Fitting a nanobody to an Arc-like DNA binding domain-containing protein

A helical surface that mixes aromatic rings with amides and charged groups poses a double problem. A binder must cover the nonpolar patches, yet give each polar group it buries a partner to replace the water it displaces. The target here, an Arc-like DNA binding domain-containing protein from Acetobacteraceae, offers such a surface to a 113-residue nanobody.

Target sequence: MYCYEPAGFIASRKKWVHLWCMKQRHDEPQFKFRIPSELKEALELAAQTNNRTLTSEIIHRLEKSFSSNQSPWIAQTQKDALEFQLFQVQSKLKWLSQKWNERLDTKKPLGNLESIMYESDISALEDSILFLKNKISEIDSIK

Starting nanobody: QVQLQESGGGLVQPGGSLRLSCAASGTDFSLNNLGWYRQAPGKERELVASINSDGFPAYAESVEGRFTISRDNVKNTLYLQMNSLKPEDTAMYYCRDFTNGSWGQGTQVTVSS

Co-folded model of the target and the binder:
Amino acid sequence: MYCYEPAGFIASRKKWVHLWCMKQRHDEPQFKFRIPSELKEALELAAQTNNRTLTSEIIHRLEKSFSSNQSPWIAQTQKDALEFQLFQVQSKLKWLSQKWNERLDTKKPLGNLESIMYESDISALEDSILFLKNKISEIDSIK
Amino acid sequence: QVQLQESGGGLVQPGGSLRLSCAASGTDFSLNNLGWYRQAPGKERELVASINSDGFPAYAESVEGRFTISRDNVKNTLYLQMNSLKPEDTAMYYCRDFTNGSWGQGTQVTVSS
Repeated sequence: MYCYEPAGFIASRKKWVHLWCMKQRHDEPQFKFRIPSELKEALELAAQTNNRTLTSEIIHRLEKSFSSNQSPWIAQTQKDALEFQLFQVQSKLKWLSQKWNERLDTKKPLGNLESIMYESDISALEDSILFLKNKISEIDSIK
Repeated sequence: QVQLQESGGGLVQPGGSLRLSCAASGTDFSLNNLGWYRQAPGKERELVASINSDGFPAYAESVEGRFTISRDNVKNTLYLQMNSLKPEDTAMYYCRDFTNGSWGQGTQVTVSS
């Protein structure tokens, strides 16, 4: 098992930690640091539970911490921004669908590109709605 | 430091009108995504109107046709014109800047006989 020696550490409000590890791969940086025994034991148990190495468990938790989804305020702010986008896209889809129906009600012949443009724009908005709903659902599931 | 200050709330009879204002400092509304939320007692906060940086407005179905969102980029102010008010519009109304995440303090709207 290999570890990296950072200039820093996994920060806590109360102490610095350092973990000494073996070299991992030649194309990735390494660092080492020390950690309190209690934290090391908790990480070892979590790694065993998750069927992965201690190094992988630590990397996973560090990557998760950078996602910012552990803070309720940050998660709510991200959700609010997604809900804004969803609100806007749903309104644009409603508006465009109305314009398309009005165009069809004229009964005038369609240009070669006209229906393709409307259908493409509507489809893109529908895809965006699905994407946004899925992203919002992901944030809600973290609760 | 971004500060948002709502005003224009009050007591109004059903069928009446109010115009809410949200004045901003520390940000330039002309580039920002903005909206109005409301929260009635015992209910979750809901987005009722939004306007993107290009000026495209969007409305909740419950207020569409009655409310109009707009902004004045010279005055750095967001507006919500509320017409044909109903008792169910009674709530605390909040200005939101989605670009920087800021909230105003809220202004109370009460629709009652």

All structures are modelled, so every effect on binding is a prediction rather than a measurement. Residues are numbered sequentially along each chain, without an antibody numbering scheme. Mutations are always in the binder, and each variant is compared with the baseline, the best design up to that point.

At the start, the binder's CDR2 loop lies along a target helix bearing Phe84, Phe87, Gln88, Ser91 and Lys92. Salt bridges join binder Arg96 to target Asp80 and binder Glu64 to target Lys94.

1. Against the baseline, p.Phe56Ser + p.Ala58Thr is predicted to bind far more weakly. In CDR2, Phe56 packs on target Ser91 and Lys92 and hydrogen-bonds to Gln88 through its backbone, while Ala58 sits against target Phe87 and Gln88. The variant has no reliable pose. Serine gives up the ring's surface and branched threonine may crowd the helix, but their effects cannot be separated.

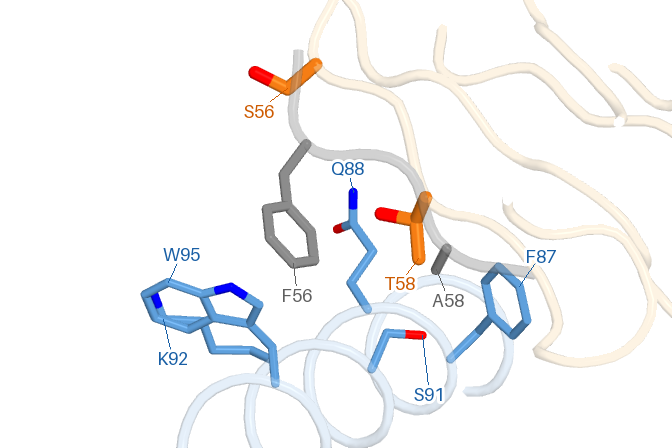
Mutations p.Phe56Ser + p.Ala58Thr near target Phe87, Gln88, Ser91 and Lys92, with old side chains gray, new ones orange and target residues blue. Each close-up shows one of several predicted models, with close polar atoms joined by dashes; a bond that most other predictions lack is treated as absent in the text.

2. Benchmarked against the baseline, p.Leu34Trp ranks lower for predicted binding. Leu34, in CDR1, only grazes target Phe84, and the tryptophan variant cannot be placed with confidence. So slight a contact does not explain the loss; the bulky indole may disturb the nanobody's own packing.

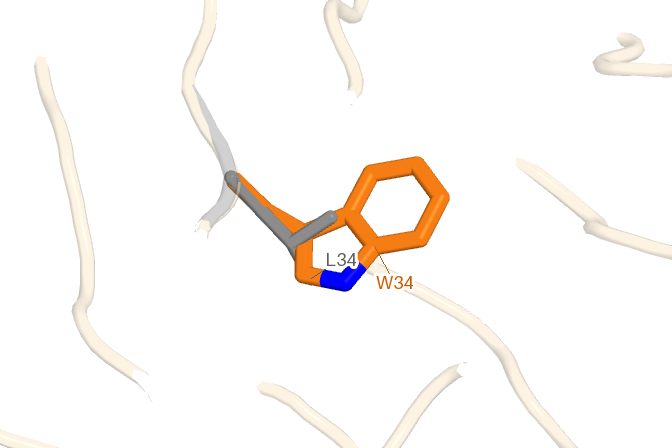
Mutation p.Leu34Trp laid onto the baseline pose, with no target residue near enough to draw.

3. If the binder acquires p.Asn52Asp + p.Phe56Trp, the complex is expected to be more stable. In CDR2, Asp52 still packs on target Gln88 but lacks asparagine's hydrogen bond to it, and binder Ala58 loses touch with Gln88. Trp56 keeps the old phenylalanine contacts, reaches target Trp95 and adds a hydrogen bond to Ser91. A larger ring with an NH donor plausibly suits this partly polar patch, although the mutations are tested together. Both enter the baseline.

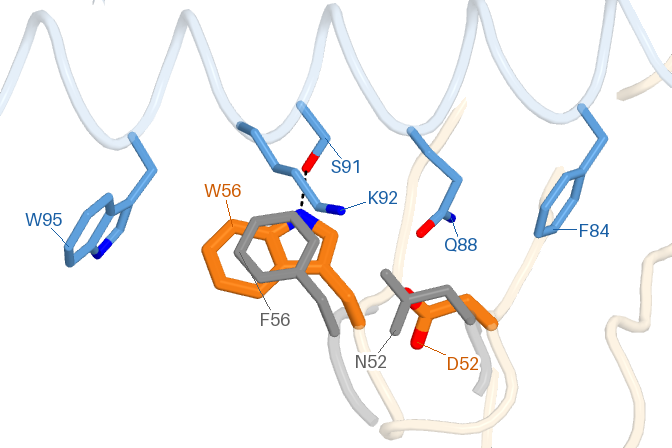
Mutations p.Asn52Asp + p.Phe56Trp among target Gln88, Ser91, Lys92 and Trp95.

4. Carrying p.Asp52Asn + p.Trp56Met, the binder is predicted to bind much worse than the baseline. Asn52 recovers its hydrogen bond to target Gln88 and touches Phe84. Met56, however, retains only the backbone bond to Gln88, losing target Ser91, Lys92 and Trp95. A flexible chain appears to be a poor substitute for a broad ring.

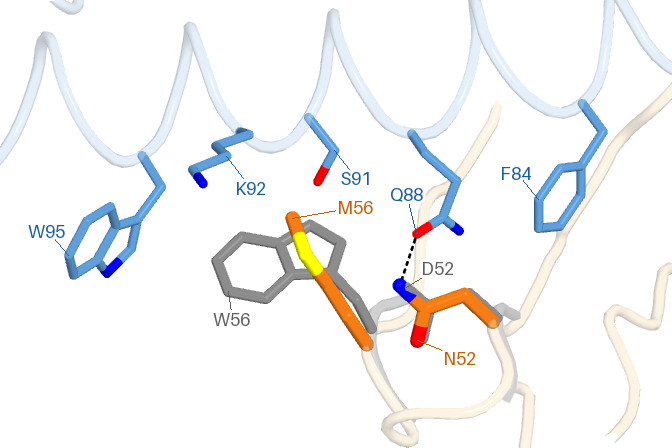
Mutations p.Asp52Asn + p.Trp56Met beside target Phe84, Gln88, Ser91 and Trp95.

5. Predicted affinity after p.Trp56Gln stands below that of the baseline. Glutamine can donate hydrogen bonds, yet it too keeps only the backbone bond to target Gln88. Binder Pro57 loses its backbone bond to target Ser91, and Asp52 leaves Gln88; small packing gains by binder Ser50 and Ala58 do not compensate. This single mutation shows that tryptophan contributes, probably through its flat surface.

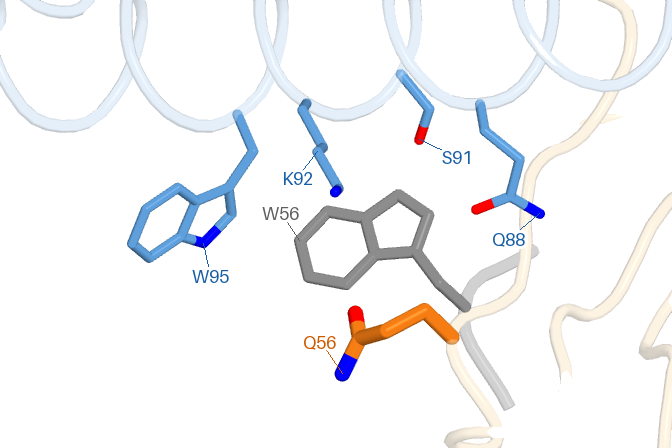
Mutation p.Trp56Gln facing target Gln88, Ser91, Lys92 and Trp95.

6. For p.Asp52Ser + p.Ala58Leu, computed binding is far weaker than the baseline's. Asp52 rests on target Gln88 and Ala58 on target Phe87, but the variant finds no dependable pose. Both replacements of Ala58 are larger and both accompany large losses, suggesting limited room, though neither is tested alone.

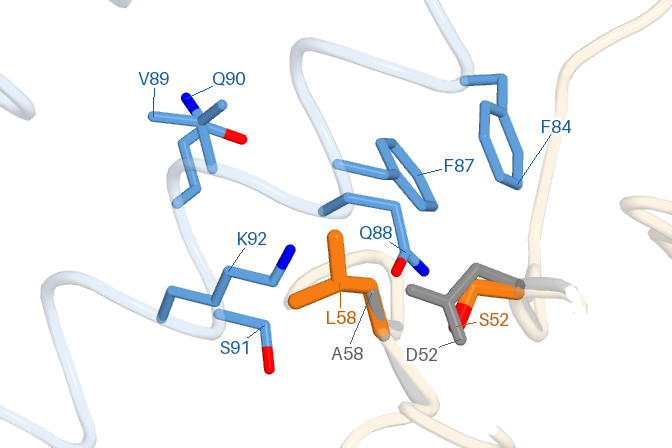
Mutations p.Asp52Ser + p.Ala58Leu laid onto the baseline pose near target Phe84, Phe87 and Gln88.

7. The p.Leu34Phe + p.Ser50Tyr variant ranks far below the baseline for predicted binding. Ser50, in CDR2, touches target Phe84 and hydrogen-bonds to Gln88, while Leu34 is peripheral. No convincing complex emerges with the two rings. Tyrosine may be too bulky and rigid so near the helix, or position 34 may again resist an aromatic residue.

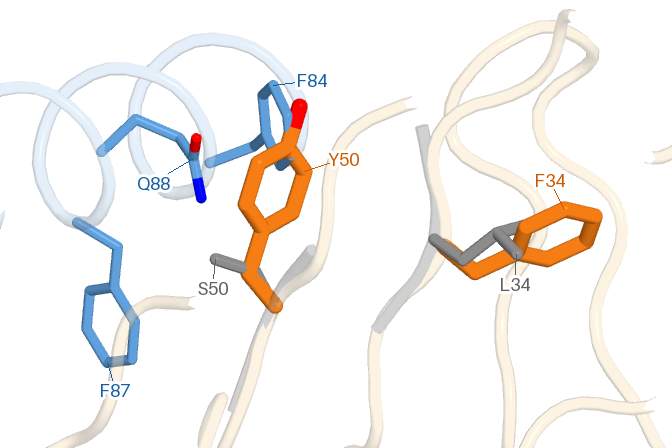
Mutations p.Leu34Phe + p.Ser50Tyr laid onto the baseline pose by target Phe84, Phe87 and Gln88.

8. With p.Asp52Pro + p.Phe98Thr, the modelled complex is much less stable, and its pose is uncertain. The baseline packs Asp52 on target Gln88, and CDR3 residue Phe98 on target Asp80 and Phe84. Proline may distort CDR2, while threonine removes an aromatic partner for Phe84. Either could account for the loss.

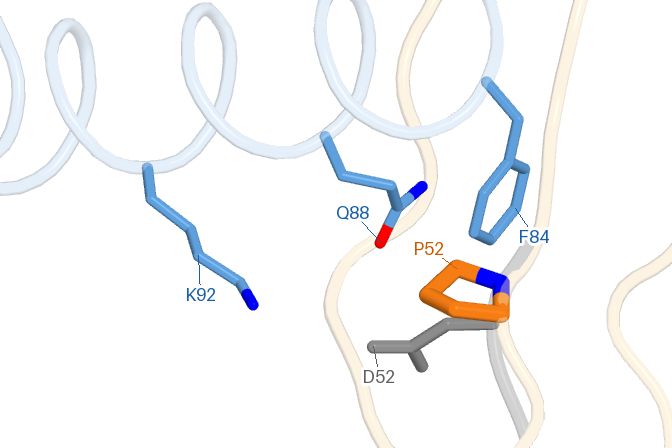
Mutation p.Asp52Pro laid onto the baseline pose near target Phe84, Gln88 and Lys92.

9. Bearing p.Asn33His + p.Leu34Arg, the binder is expected to bind worse than the baseline. In CDR1, His33 packs on target Phe84 just as asparagine does, Arg34 makes no lasting target contact, and binder Ala58 regains target Gln88. These contacts explain little. Every replacement of Leu34 accompanies a loss, consistent with a role in supporting the fold.

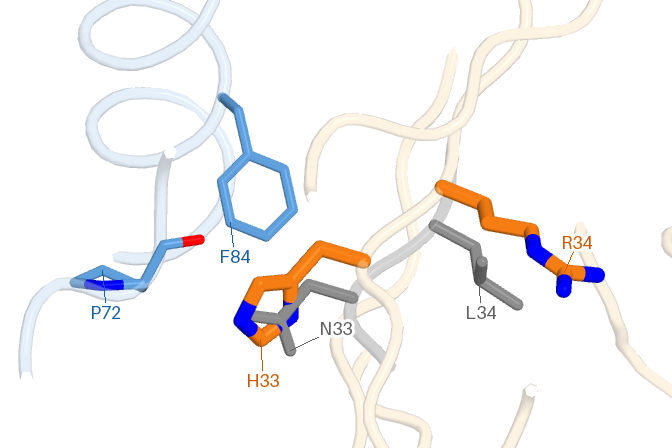
Mutations p.Asn33His + p.Leu34Arg with target Pro72 and Phe84.

10. Predicted affinity after p.Gly101Tyr stands above that of the baseline. Gly101, in CDR3, merely brushes target Trp73. Tyrosine packs on target Ile59, His60 and Thr77 and hydrogen-bonds to His60 and Glu63, a mixed patch that seems to suit a ring with a polar tip. The pose shifts: binder Leu31 and Asn32 engage target Asn51, and binder Asn100 bonds to the backbone of target Thr53, while binder Arg96 loses its salt bridge to Asp80. The gain belongs to this one mutation, which joins the baseline.

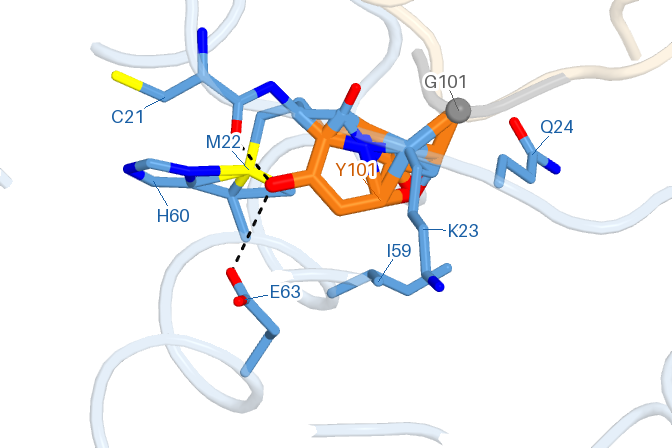
Mutation p.Gly101Tyr, with the old binder laid onto the new pose, near target Ile59, His60 and Glu63.

11. Relative to the baseline, p.Trp56Phe + p.Tyr101Phe gives far weaker predicted binding. Phe56 still packs against the helix but loses the hydrogen bond to target Ser91. Phe101 keeps only target Thr77. The pose moves, restoring the salt bridge to target Asp80 but giving up the contacts with target Asn51 and Thr53. Both mutations remove a hydrogen-bonding group from a ring, so those groups probably matter, in unknown proportion.

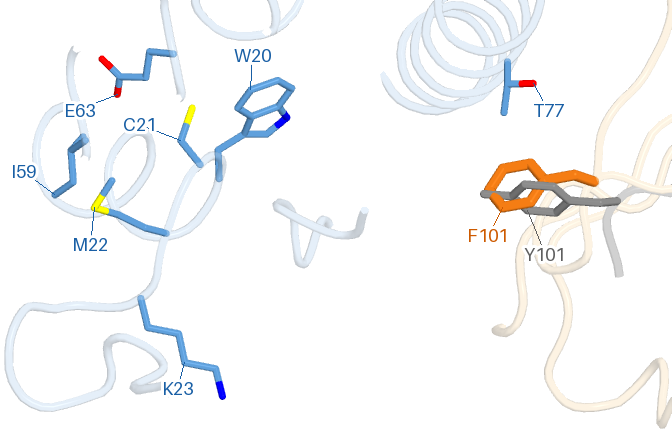
Mutation p.Tyr101Phe near target Ile59, Glu63 and Thr77.

12. Set against the baseline, p.Ser50Met + p.Ser53Lys ranks higher for predicted binding. Met50 trades serine's hydrogen bond to target Gln88 for packing across Phe84, Phe87 and Gln88. Position 53, also in CDR2, has no persistent target contact before or after. As the pose adjusts, binder Arg45 reaches target Met22 and Arg96 recovers Asp80, while Asp52 loses a salt bridge to target Lys92 and Trp56 its backbone bond to Gln88. Pliable, nonpolar methionine is the likelier contributor, but it is not isolated. Both mutations are carried forward.

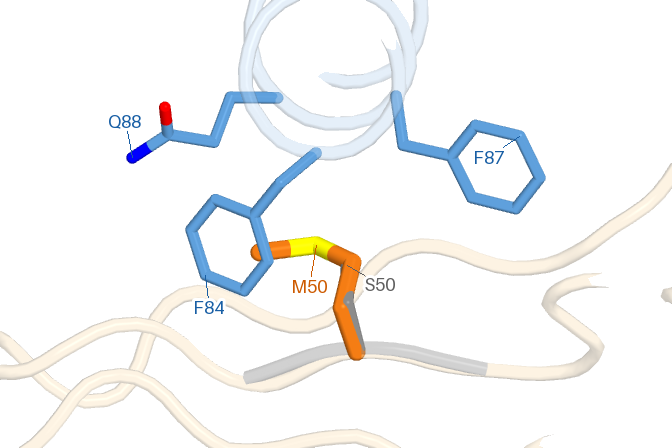
Mutation p.Ser50Met, with the old binder laid onto the new pose, against target Phe84, Phe87 and Gln88.

13. Should the binder acquire p.Asp28Val + p.Asn32Ser, the complex is expected to be far less stable. Both original CDR1 residues hydrogen-bond to target Asn51, Asp28 through its backbone, and the variant has no trustworthy pose. Serine may be too short to reach, and valine may alter the loop's shape.

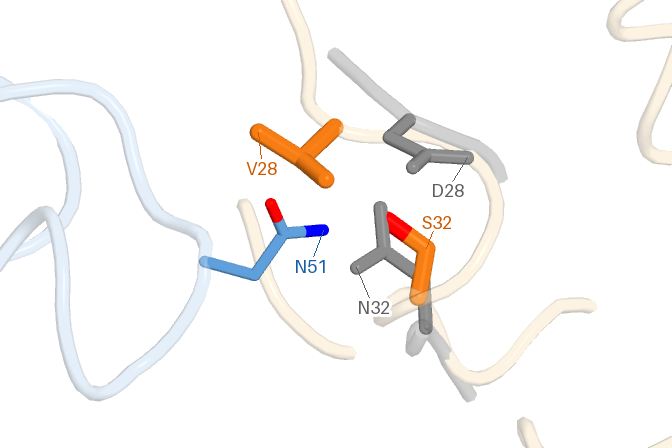
Mutations p.Asp28Val + p.Asn32Ser laid onto the baseline pose beside target Asn51.

14. Carrying p.Asn33Phe + p.Arg96Asp, the binder is predicted to bind far worse, with no well-defined pose. In the baseline, Asn33 packs on target Phe84 and CDR3 residue Arg96 pairs with target Asp80. Aspartate would set like charges together, a plausible penalty, although crowding by Phe33 may contribute.

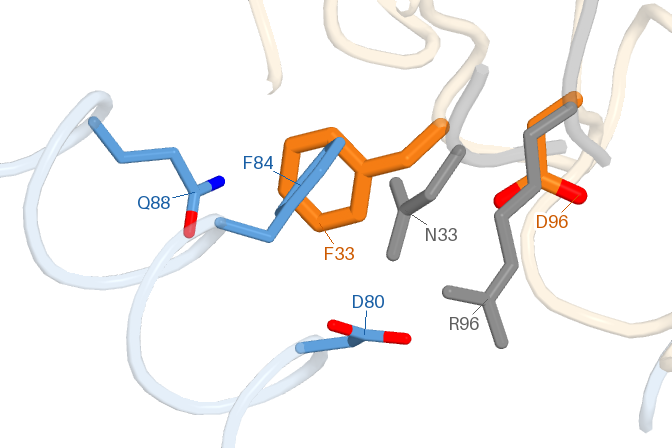
Mutations p.Asn33Phe + p.Arg96Asp laid onto the baseline pose near target Asp80, Phe84 and Gln88.

15. Modelled affinity after p.Met50Ser + p.Tyr101Gly falls below the baseline's. Ser50 regains its hydrogen bond to target Gln88 but loses Phe87, and Gly101 holds no steady contact. In the shifted pose, binder Trp56 recovers its backbone bond to Gln88, while CDR1 releases target Asn51. This supports the inference that Tyr101 helps position CDR1, though both reversions may matter.

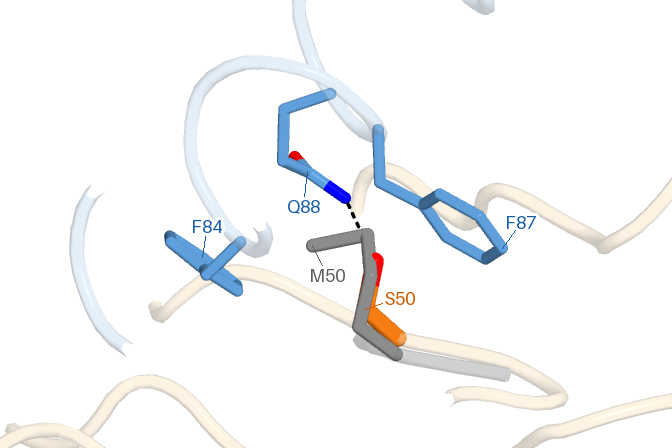
Mutation p.Met50Ser beside target Phe84, Phe87 and Gln88.

16. Compared with the baseline, p.Trp56Val + p.Tyr101Ser is predicted to bind far more weakly. Trp56 covers target Ser91, Lys92 and Trp95, and Tyr101 the patch around target His60; without them, no credible pose is found. Valine and serine are probably too small to span these surfaces, even though serine keeps a hydroxyl.

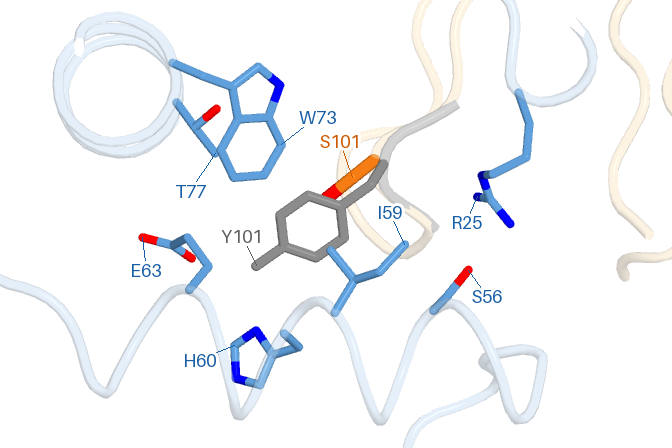
Mutation p.Tyr101Ser laid onto the baseline pose near target Ile59, His60, Glu63 and Thr77.

The best design is variant 12, which carries p.Ser50Met + p.Asn52Asp + p.Ser53Lys + p.Phe56Trp + p.Gly101Tyr. It ranks far above the start for predicted binding, and its interface is modelled with confidence.

Final nanobody: QVQLQESGGGLVQPGGSLRLSCAASGTDFSLNNLGWYRQAPGKERELVAMIDKDGWPAYAESVEGRFTISRDNVKNTLYLQMNSLKPEDTAMYYCRDFTNYSWGQGTQVTVSS

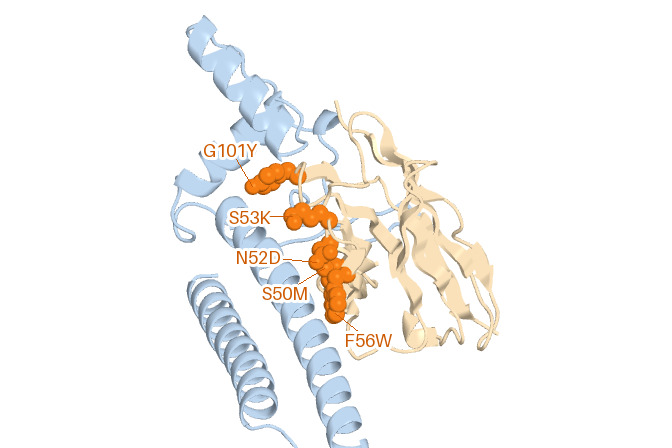
The whole final complex, with the target pale blue, the binder pale orange and side chains that differ from the start as orange spheres.

For this target, the predictions favor two aromatic anchors that also form hydrogen bonds: tryptophan at binder position 56, against target Ser91, Lys92 and Trp95, and tyrosine at 101, against target Ile59, His60, Glu63 and Thr77. Between them, target Phe84 and Phe87 appear to suit a flexible nonpolar residue at binder position 50, a small one at 58 and a ring at 98. The favored polar arrangement keeps binder Arg96 opposite target Asp80, and binder Asp28 and Asn32 beside target Asn51. Binder Asp52 and Lys53 accompany gains without being shown to cause them.

The predictions disfavor shrinking the anchors, stripping their polar groups or replacing binder Leu34. On the less certain evidence of paired mutations, they also disfavor bulk at 58, a rigid ring at 50, proline at 52 and a negative charge facing target Asp80.